Changing a minibinder against a Myxococcota DUF2505 domain-containing protein

The starting design is a 79-residue, three-helix minibinder that lays its middle helix across a DUF2505 domain-containing protein from Myxococcota. Every structure and binding verdict here is computed rather than measured.

Target sequence: MGKFTLTHEINCNLETFWKLFLDKTFNEELYRKELGFPEFTITEQVETATEIIRRSAGKPKMNLPGPVEKLLGSGFRYTEEGRLNKATNVWTFKLTPSTLADKMRNEGVVRAEAIGDNKVRRIAEITIEAKVFGVGGMLESSAEKELRQGWELSAVFMNKWIAQGKTA

Starting binder: MTKEERREEFKKILVKLIDALLEKAERDKKNREEILDQALAVILIGSLALKHGDEKMYDKLTDFYKQVIKEAAEEEARQ

Computed backbone of the complex, before any changes:
Amino acid sequence: MGKFTLTHEINCNLETFWKLFLDKTFNEELYRKELGFPEFTITEQVETATEIIRRSAGKPKMNLPGPVEKLLGSGFRYTEEGRLNKATNVWTFKLTPSTLADKMRNEGVVRAEAIGDNKVRRIAEITIEAKVFGVGGMLESSAEKELRQGWELSAVFMNKWIAQGKTA
Amino acid sequence: MTKEERREEFKKILVKLIDALLEKAERDKKNREEILDQALAVILIGSLALKHGDEKMYDKLTDFYKQVIKEAAEEEARQ
């Protein structure tokens, strides 16, 4: 089981940060264009008195030899459910993969701290577990490396989006 | 070896490992589902490695995959 914390700085105030974090257009461009996902969709976003609930579905790009790619059929996909508690400003999320679903955990918590007038510290605490005999530890390590890169790119892209003066 | 030659060698080893695991799943029907889960995990690991293009990662995974192939072959020979 891998547990790790990722910390990044975003050049905005807390209100702008959460608006952009939840923005459909921003997220679809992040995943489809910056992360190169062939498919990514926010399928539902609902606001209640106490929470904002988001469901999304993604298909990451697979860089596989043709014979191996054919074995996956429709490919590897996932769904994600995330919830923002409006009282605590804590986001919790969980990914459910299309395969190995009963063997894997991919979940975490995101919070943000104002560290200046136009600077937020984004803190993600992530748990990855792969209960697959003989190879689960290698999958966990590989997934952590991928997640570190993806979260870094997300921070860079968010700051680029802000610098371009785009609205949240 | 060049970076591209290492990448191509890793792809060959990945295909060979998947073939070995599928053959193992056919002959070990009691553990078939676990072996197929291993094959799926190996595929996902391989996809991540090929995306990153890290030469040290290719060497480490190639050695690991070769060991799994060798163990599968030794189990077959004992039957």

On helix 2, I43, L44 and I45 meet nonpolar side chains including target L64, F76 and L139. D37 forms a salt bridge with target K103, K51 with target E146, and loop residue D54 with target K145. Helix 1 rests against target P65 and L71, and helix 3 against target V135 and M138.

Residues belong to the binder unless marked as the target's. Each mutant is made from, and compared with, the best design so far, called the reference.

Q: What is the net effect on binding of Q38→N, L40→F, I43→L and K51→Q together?

A: A large predicted loss, so the starting design remains the reference. These helix 2 residues supply a hydrogen bond to the backbone of target F133 (Q38), packing against target L100 (L40) and target L64, V68 and L72 (I43), and the salt bridge to target E146 (K51). The mutant cannot be placed reliably, so its contacts are unknown and no single change can be blamed.

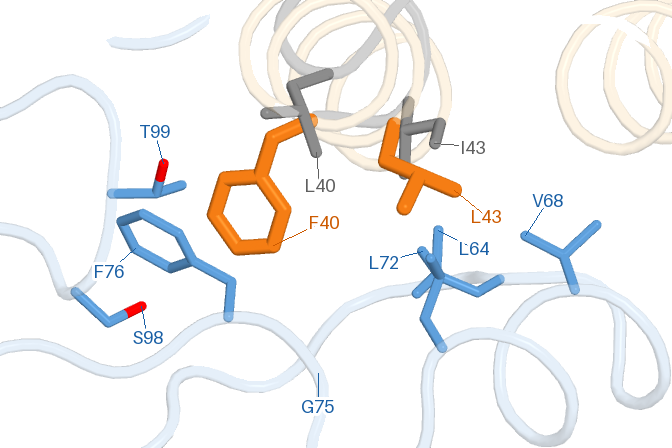
I43→L and L40→F near target L64, V68, L72 and F76, with old side chains gray, new ones orange and target residues blue. Here and below, any dashes link polar atoms that lie close in one sampled model; a bond that most other predictions lack is treated as absent in the text.

Q: What does K60→E do to the strength of the complex?

A: It is predicted to strengthen it, and E60 is carried forward. On helix 3, K60 only grazes target M138, and E60 makes no lasting contact. Elsewhere, Q38 gains target V135 and L44 gains target L139, so the charge reversal may act indirectly, through how helix 2 settles.

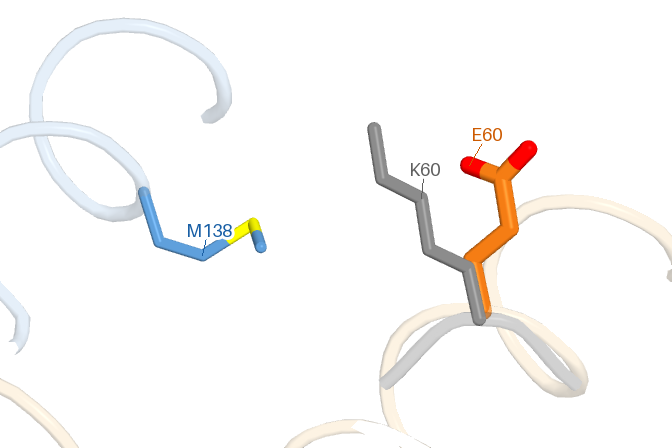
K60→E beside target M138.

Q: Is the Y58→L mutant a poorer binder than the reference?

A: No, it is predicted to be equivalent, and Y58 stays. Neither the ring nor the leucine holds a contact with the target from this helix 3 position. Q38 slips off target V135 at no evident cost.

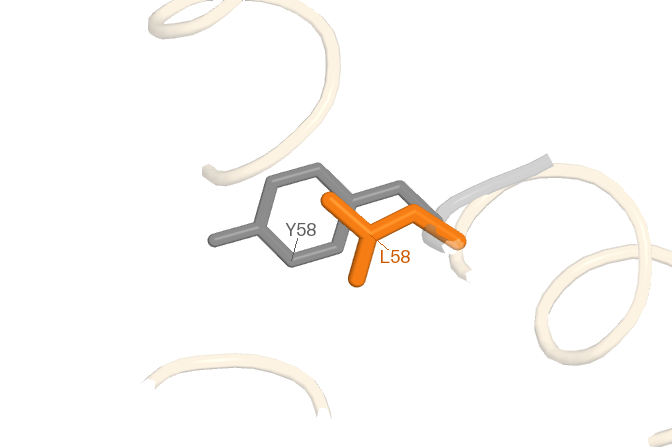
Y58→L, with no target residue close enough to draw.

Q: Is E9→R a gain, a loss or neutral for binding?

A: Neutral in the prediction, so E9 stays. This helix 1 position lacks a steady target partner with either charge. L44 loses its contact with target L139, apparently without consequence.

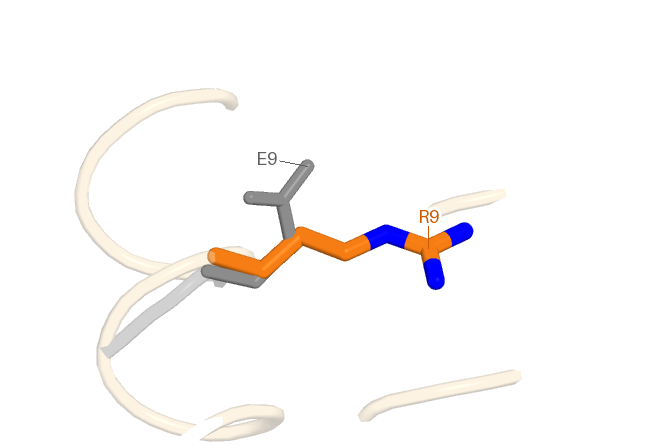
E9→R, with no target residue in range.

Q: Should I prioritize I18→W when choosing which binders to make?

A: Yes, predicted binding rises sharply, and this mutant becomes the reference. I18, on helix 1, only brushes target V68 and L71, whereas W18 rests against target V68 and L72. The broad ring plausibly covers nonpolar surface that isoleucine hardly reaches. Meanwhile M57 gains target M138, I43 gives up target L72, and Q38 stops packing against target V132 and V135.

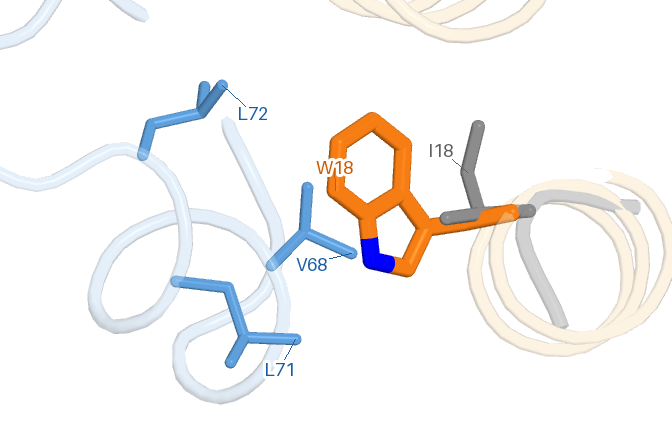
I18→W beside target V68, L71 and L72.

Q: What is the net effect on binding of K70→R?

A: No net effect is predicted, and the reference stands. The change preserves a positive charge on helix 3, where neither residue engages the target. Q38 regains target V132 with no apparent benefit.

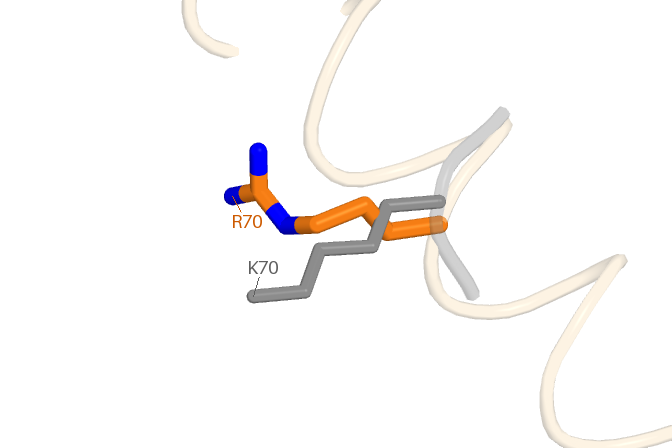
K70→R, with no target residue near enough to show.

Q: What do D37→E, L44→F, K51→M and D54→S do to the strength of the complex?

A: They weaken it severely in the model and are dropped. In the reference, D37, K51 and D54 pair with target K103, E146 and K145 respectively, while L44 lies against target F76 and L139. Removing charged partners or crowding the center with a ring could each hurt, but the mutant yields no trustworthy pose to show which matters.

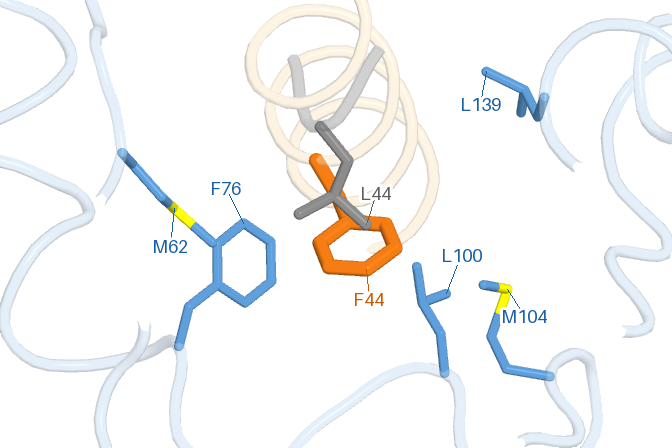
L44→F among target M62, F76, L100, M104 and L139.

Q: Is the mutant with L40→F, A41→G, I45→M and L48→M a poorer binder than the reference?

A: Yes, far poorer by prediction, and it is set aside. The larger side chains reach further from helix 2: F40 adds target L72, M45 adds target V135, and M48 adds target A143. However, G41 loses alanine's packing on target V132, D54 loses its bridge to target K145, and D37 nears the like-charged target D102. Glycine may also loosen the helix, though no change is isolated here. Touching more surface need not mean fitting better.

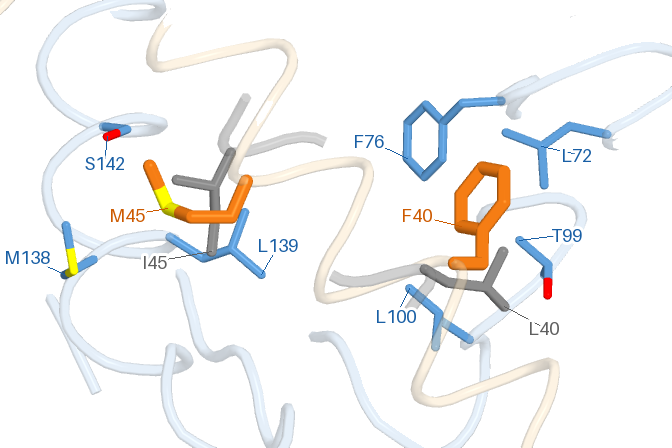
L40→F and I45→M near target L72, F76, L100, M138 and L139.

Q: Are W18→I, E55→F, K70→R and E76→A together a gain, a loss or neutral?

A: A predicted gain, and all four enter the reference. I18 keeps target V68 but releases target L72, which I43 takes back. L22 regains target L71, and L44 loses target L139. The other three positions, all on helix 3, have no stable target contact before or after. The contacts do not explain the gain, and undoing a helpful tryptophan cannot be credited when it comes with three other changes.

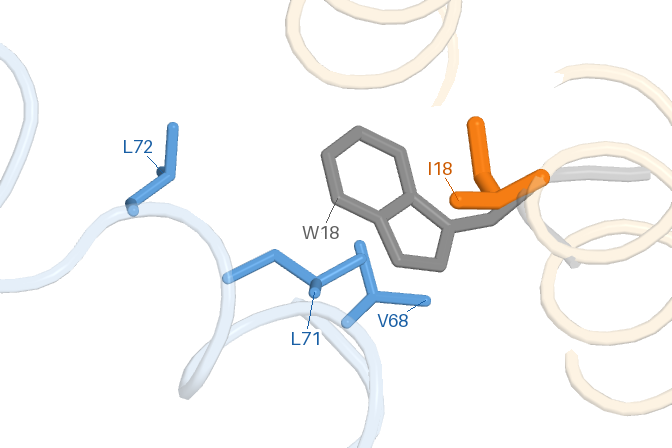
W18→I beside target V68, L71 and L72.

Q: Should I prioritize L22→F?

A: There is no particular reason to, as predicted binding is essentially unchanged. Leucine and phenylalanine both meet target L71 from helix 1, and the ring finds no new partner. L22 stays.

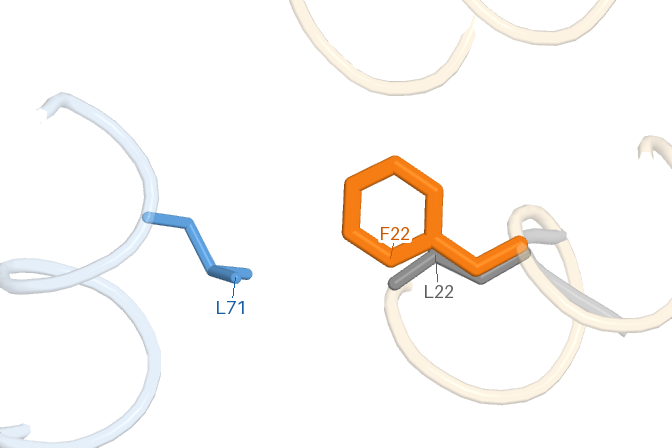
L22→F beside target L71.

Q: What is the net effect on binding of L61→Q?

A: A large computed loss, so L61 stays. Both residues touch target M138 from helix 3, but glutamine brings a polar amide against a greasy side chain. Neighbors rearrange too: E60 loses the contact it has by now made with target M138, Y65 gains one, and M57 reaches target S141 and S142. Leucine probably suits this nonpolar setting better and may help hold helix 3 in place.

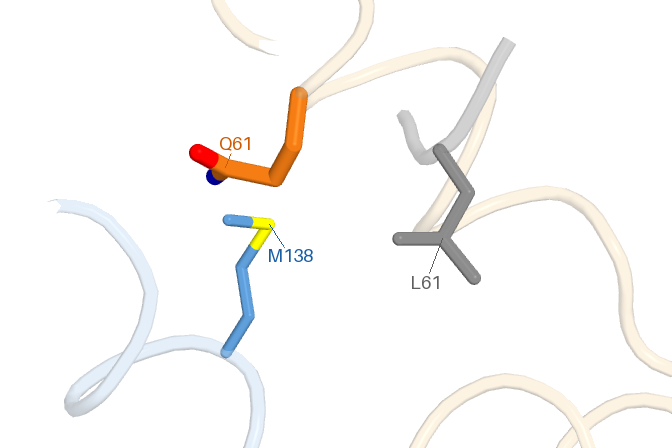
L61→Q beside target M138, with the old binder laid onto the new pose.

Q: What does H52→Y do to the strength of the complex?

A: Nothing notable is predicted, so H52 stays. At the end of helix 2, both rings lie against target K145 and Q149 and hydrogen bond to target E146. Tyrosine also packs against target E146 as K51 ceases to, which looks like an even exchange.

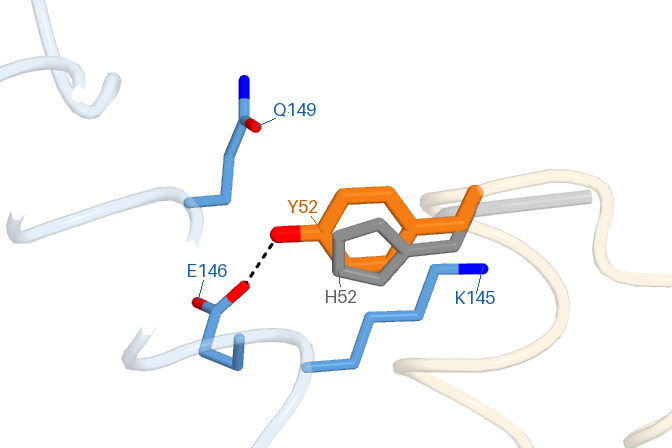
H52→Y beside target K145, E146 and Q149.

Q: Is the mutant with K3→Q, I13→T, L40→A and E60→K a poorer binder than the reference?

A: No, it is modelled as equivalent, and the reference stands. Positions 3 and 13 on helix 1 stay clear of the target. A40 still reaches target L100, and K60 touches target M138 as E60 does, while V15 gains target P67 and L44 regains target L139. Unless the changes offset one another, neither leucine's bulk at 40 nor the negative charge at 60 is essential here.

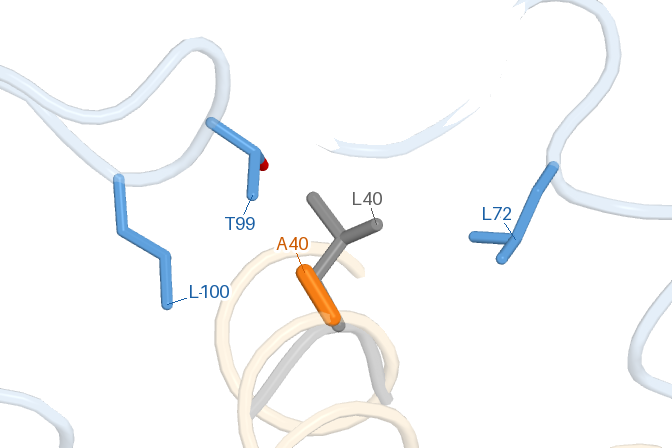
L40→A near target L72, T99 and L100.

Q: Are E34→M, L40→A, H52→F and G53→N together a gain, a loss or neutral?

A: Neutral by prediction, and none is kept. M34 retains target F133, A40 retains target L100, and loop position 53 remains out of contact. F52 lies against target K145, E146 and Q149 but cannot form histidine's hydrogen bond, a loss that K51 may offset by bonding to target Q149. M57 and L61 both leave target M138, hinting that the earlier glutamine penalty involves more than that contact.

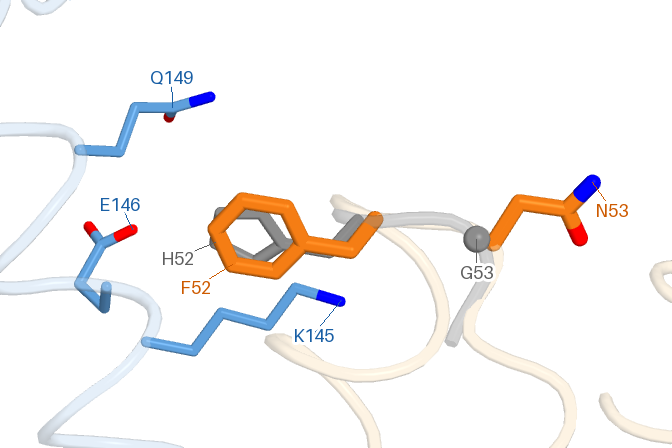
H52→F and G53→N near target K145, E146 and Q149.

Q: Should I prioritize D37→E?

A: Not especially, since computed binding holds level, and D37 stays. Either acid on helix 2 touches target L100 and forms the salt bridge with target K103. The longer glutamate also packs against that lysine but approaches the negatively charged target D102, and these effects may cancel.

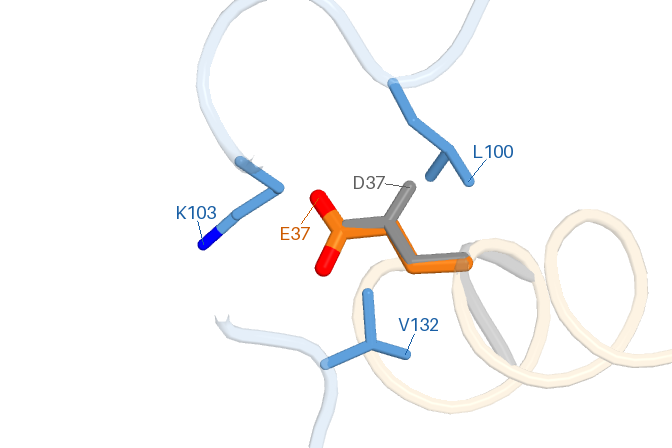
D37→E near target L100, K103 and V132.

Q: What is the net effect on binding of I45→S?

A: A large predicted loss, so I45 stays. From the middle of helix 2, isoleucine nestles against target M138 and L139. Serine trades that packing for a hydrogen bond to the backbone of target L139, which seems poor compensation for leaving a nonpolar patch unfilled.

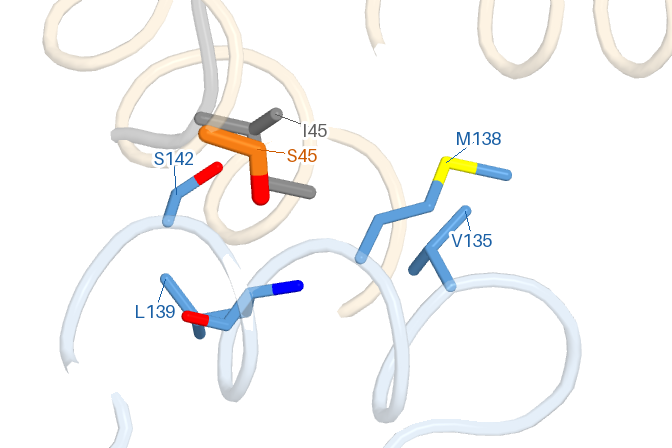
I45→S among target V135, M138, L139 and S142.

Q: What does Q38→F do to the strength of the complex?

A: It is predicted to weaken it, and Q38 stays. Glutamine's amide hydrogen bonds from helix 2 to the backbone of target F133. Phenylalanine cannot, and rests on target G134 and V135 instead, while E34 loses target F133. Despite added packing elsewhere, this target loop appears to favor a polar partner.

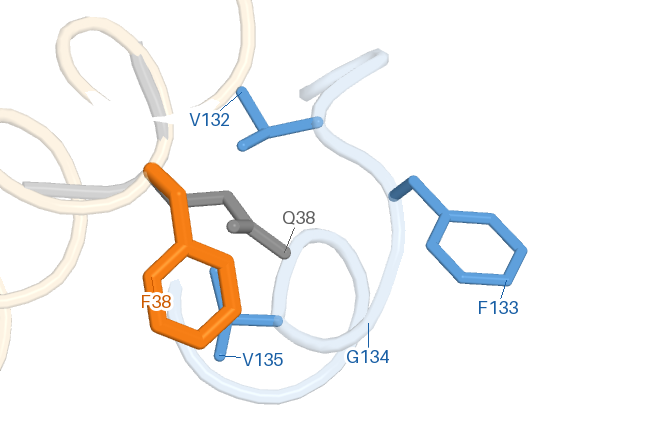
Q38→F beside target V132, F133, G134 and V135.

The best design overall carries E55→F, K60→E, K70→R and E76→A. It is predicted to bind far better than the start, with a confidently modelled interface. All four changes lie on helix 3, and only E60 steadily touches the target, so direct contacts explain little of the improvement.

Final binder: MTKEERREEFKKILVKLIDALLEKAERDKKNREEILDQALAVILIGSLALKHGDFKMYDELTDFYKQVIREAAEEAARQ

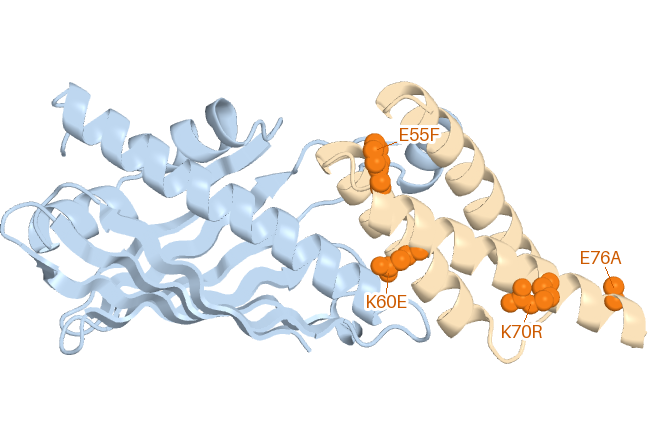
The final complex, with the target pale blue, the binder pale orange and side chains that differ from the start as orange spheres.

The predictions favor a nonpolar center with polar partners around it. The clearest preferences are I45 against target M138 and L139, L61 beside target M138, and Q38 bonding to the backbone of target F133. A41, I43, L44 and L48 complete the center, though none is tested alone. Nonpolar residues at 18 and 22 cover target V68 and L71, with tryptophan at 18 helpful in one background but not required.

At the edges, the favored designs keep an acid at 37 for target K103, K51 for target E146 and D54 for target K145, although the separate worth of each bridge is unknown. Position 52 accepts several rings, and position 40 tolerates alanine, both times alongside other changes.

The predictions argue against serine at 45, glutamine at 61 and phenylalanine at 38. They also suggest caution over replacing several central helix 2 residues at once, since every such mutant, each introducing a phenylalanine at 40 or 44, fares far worse.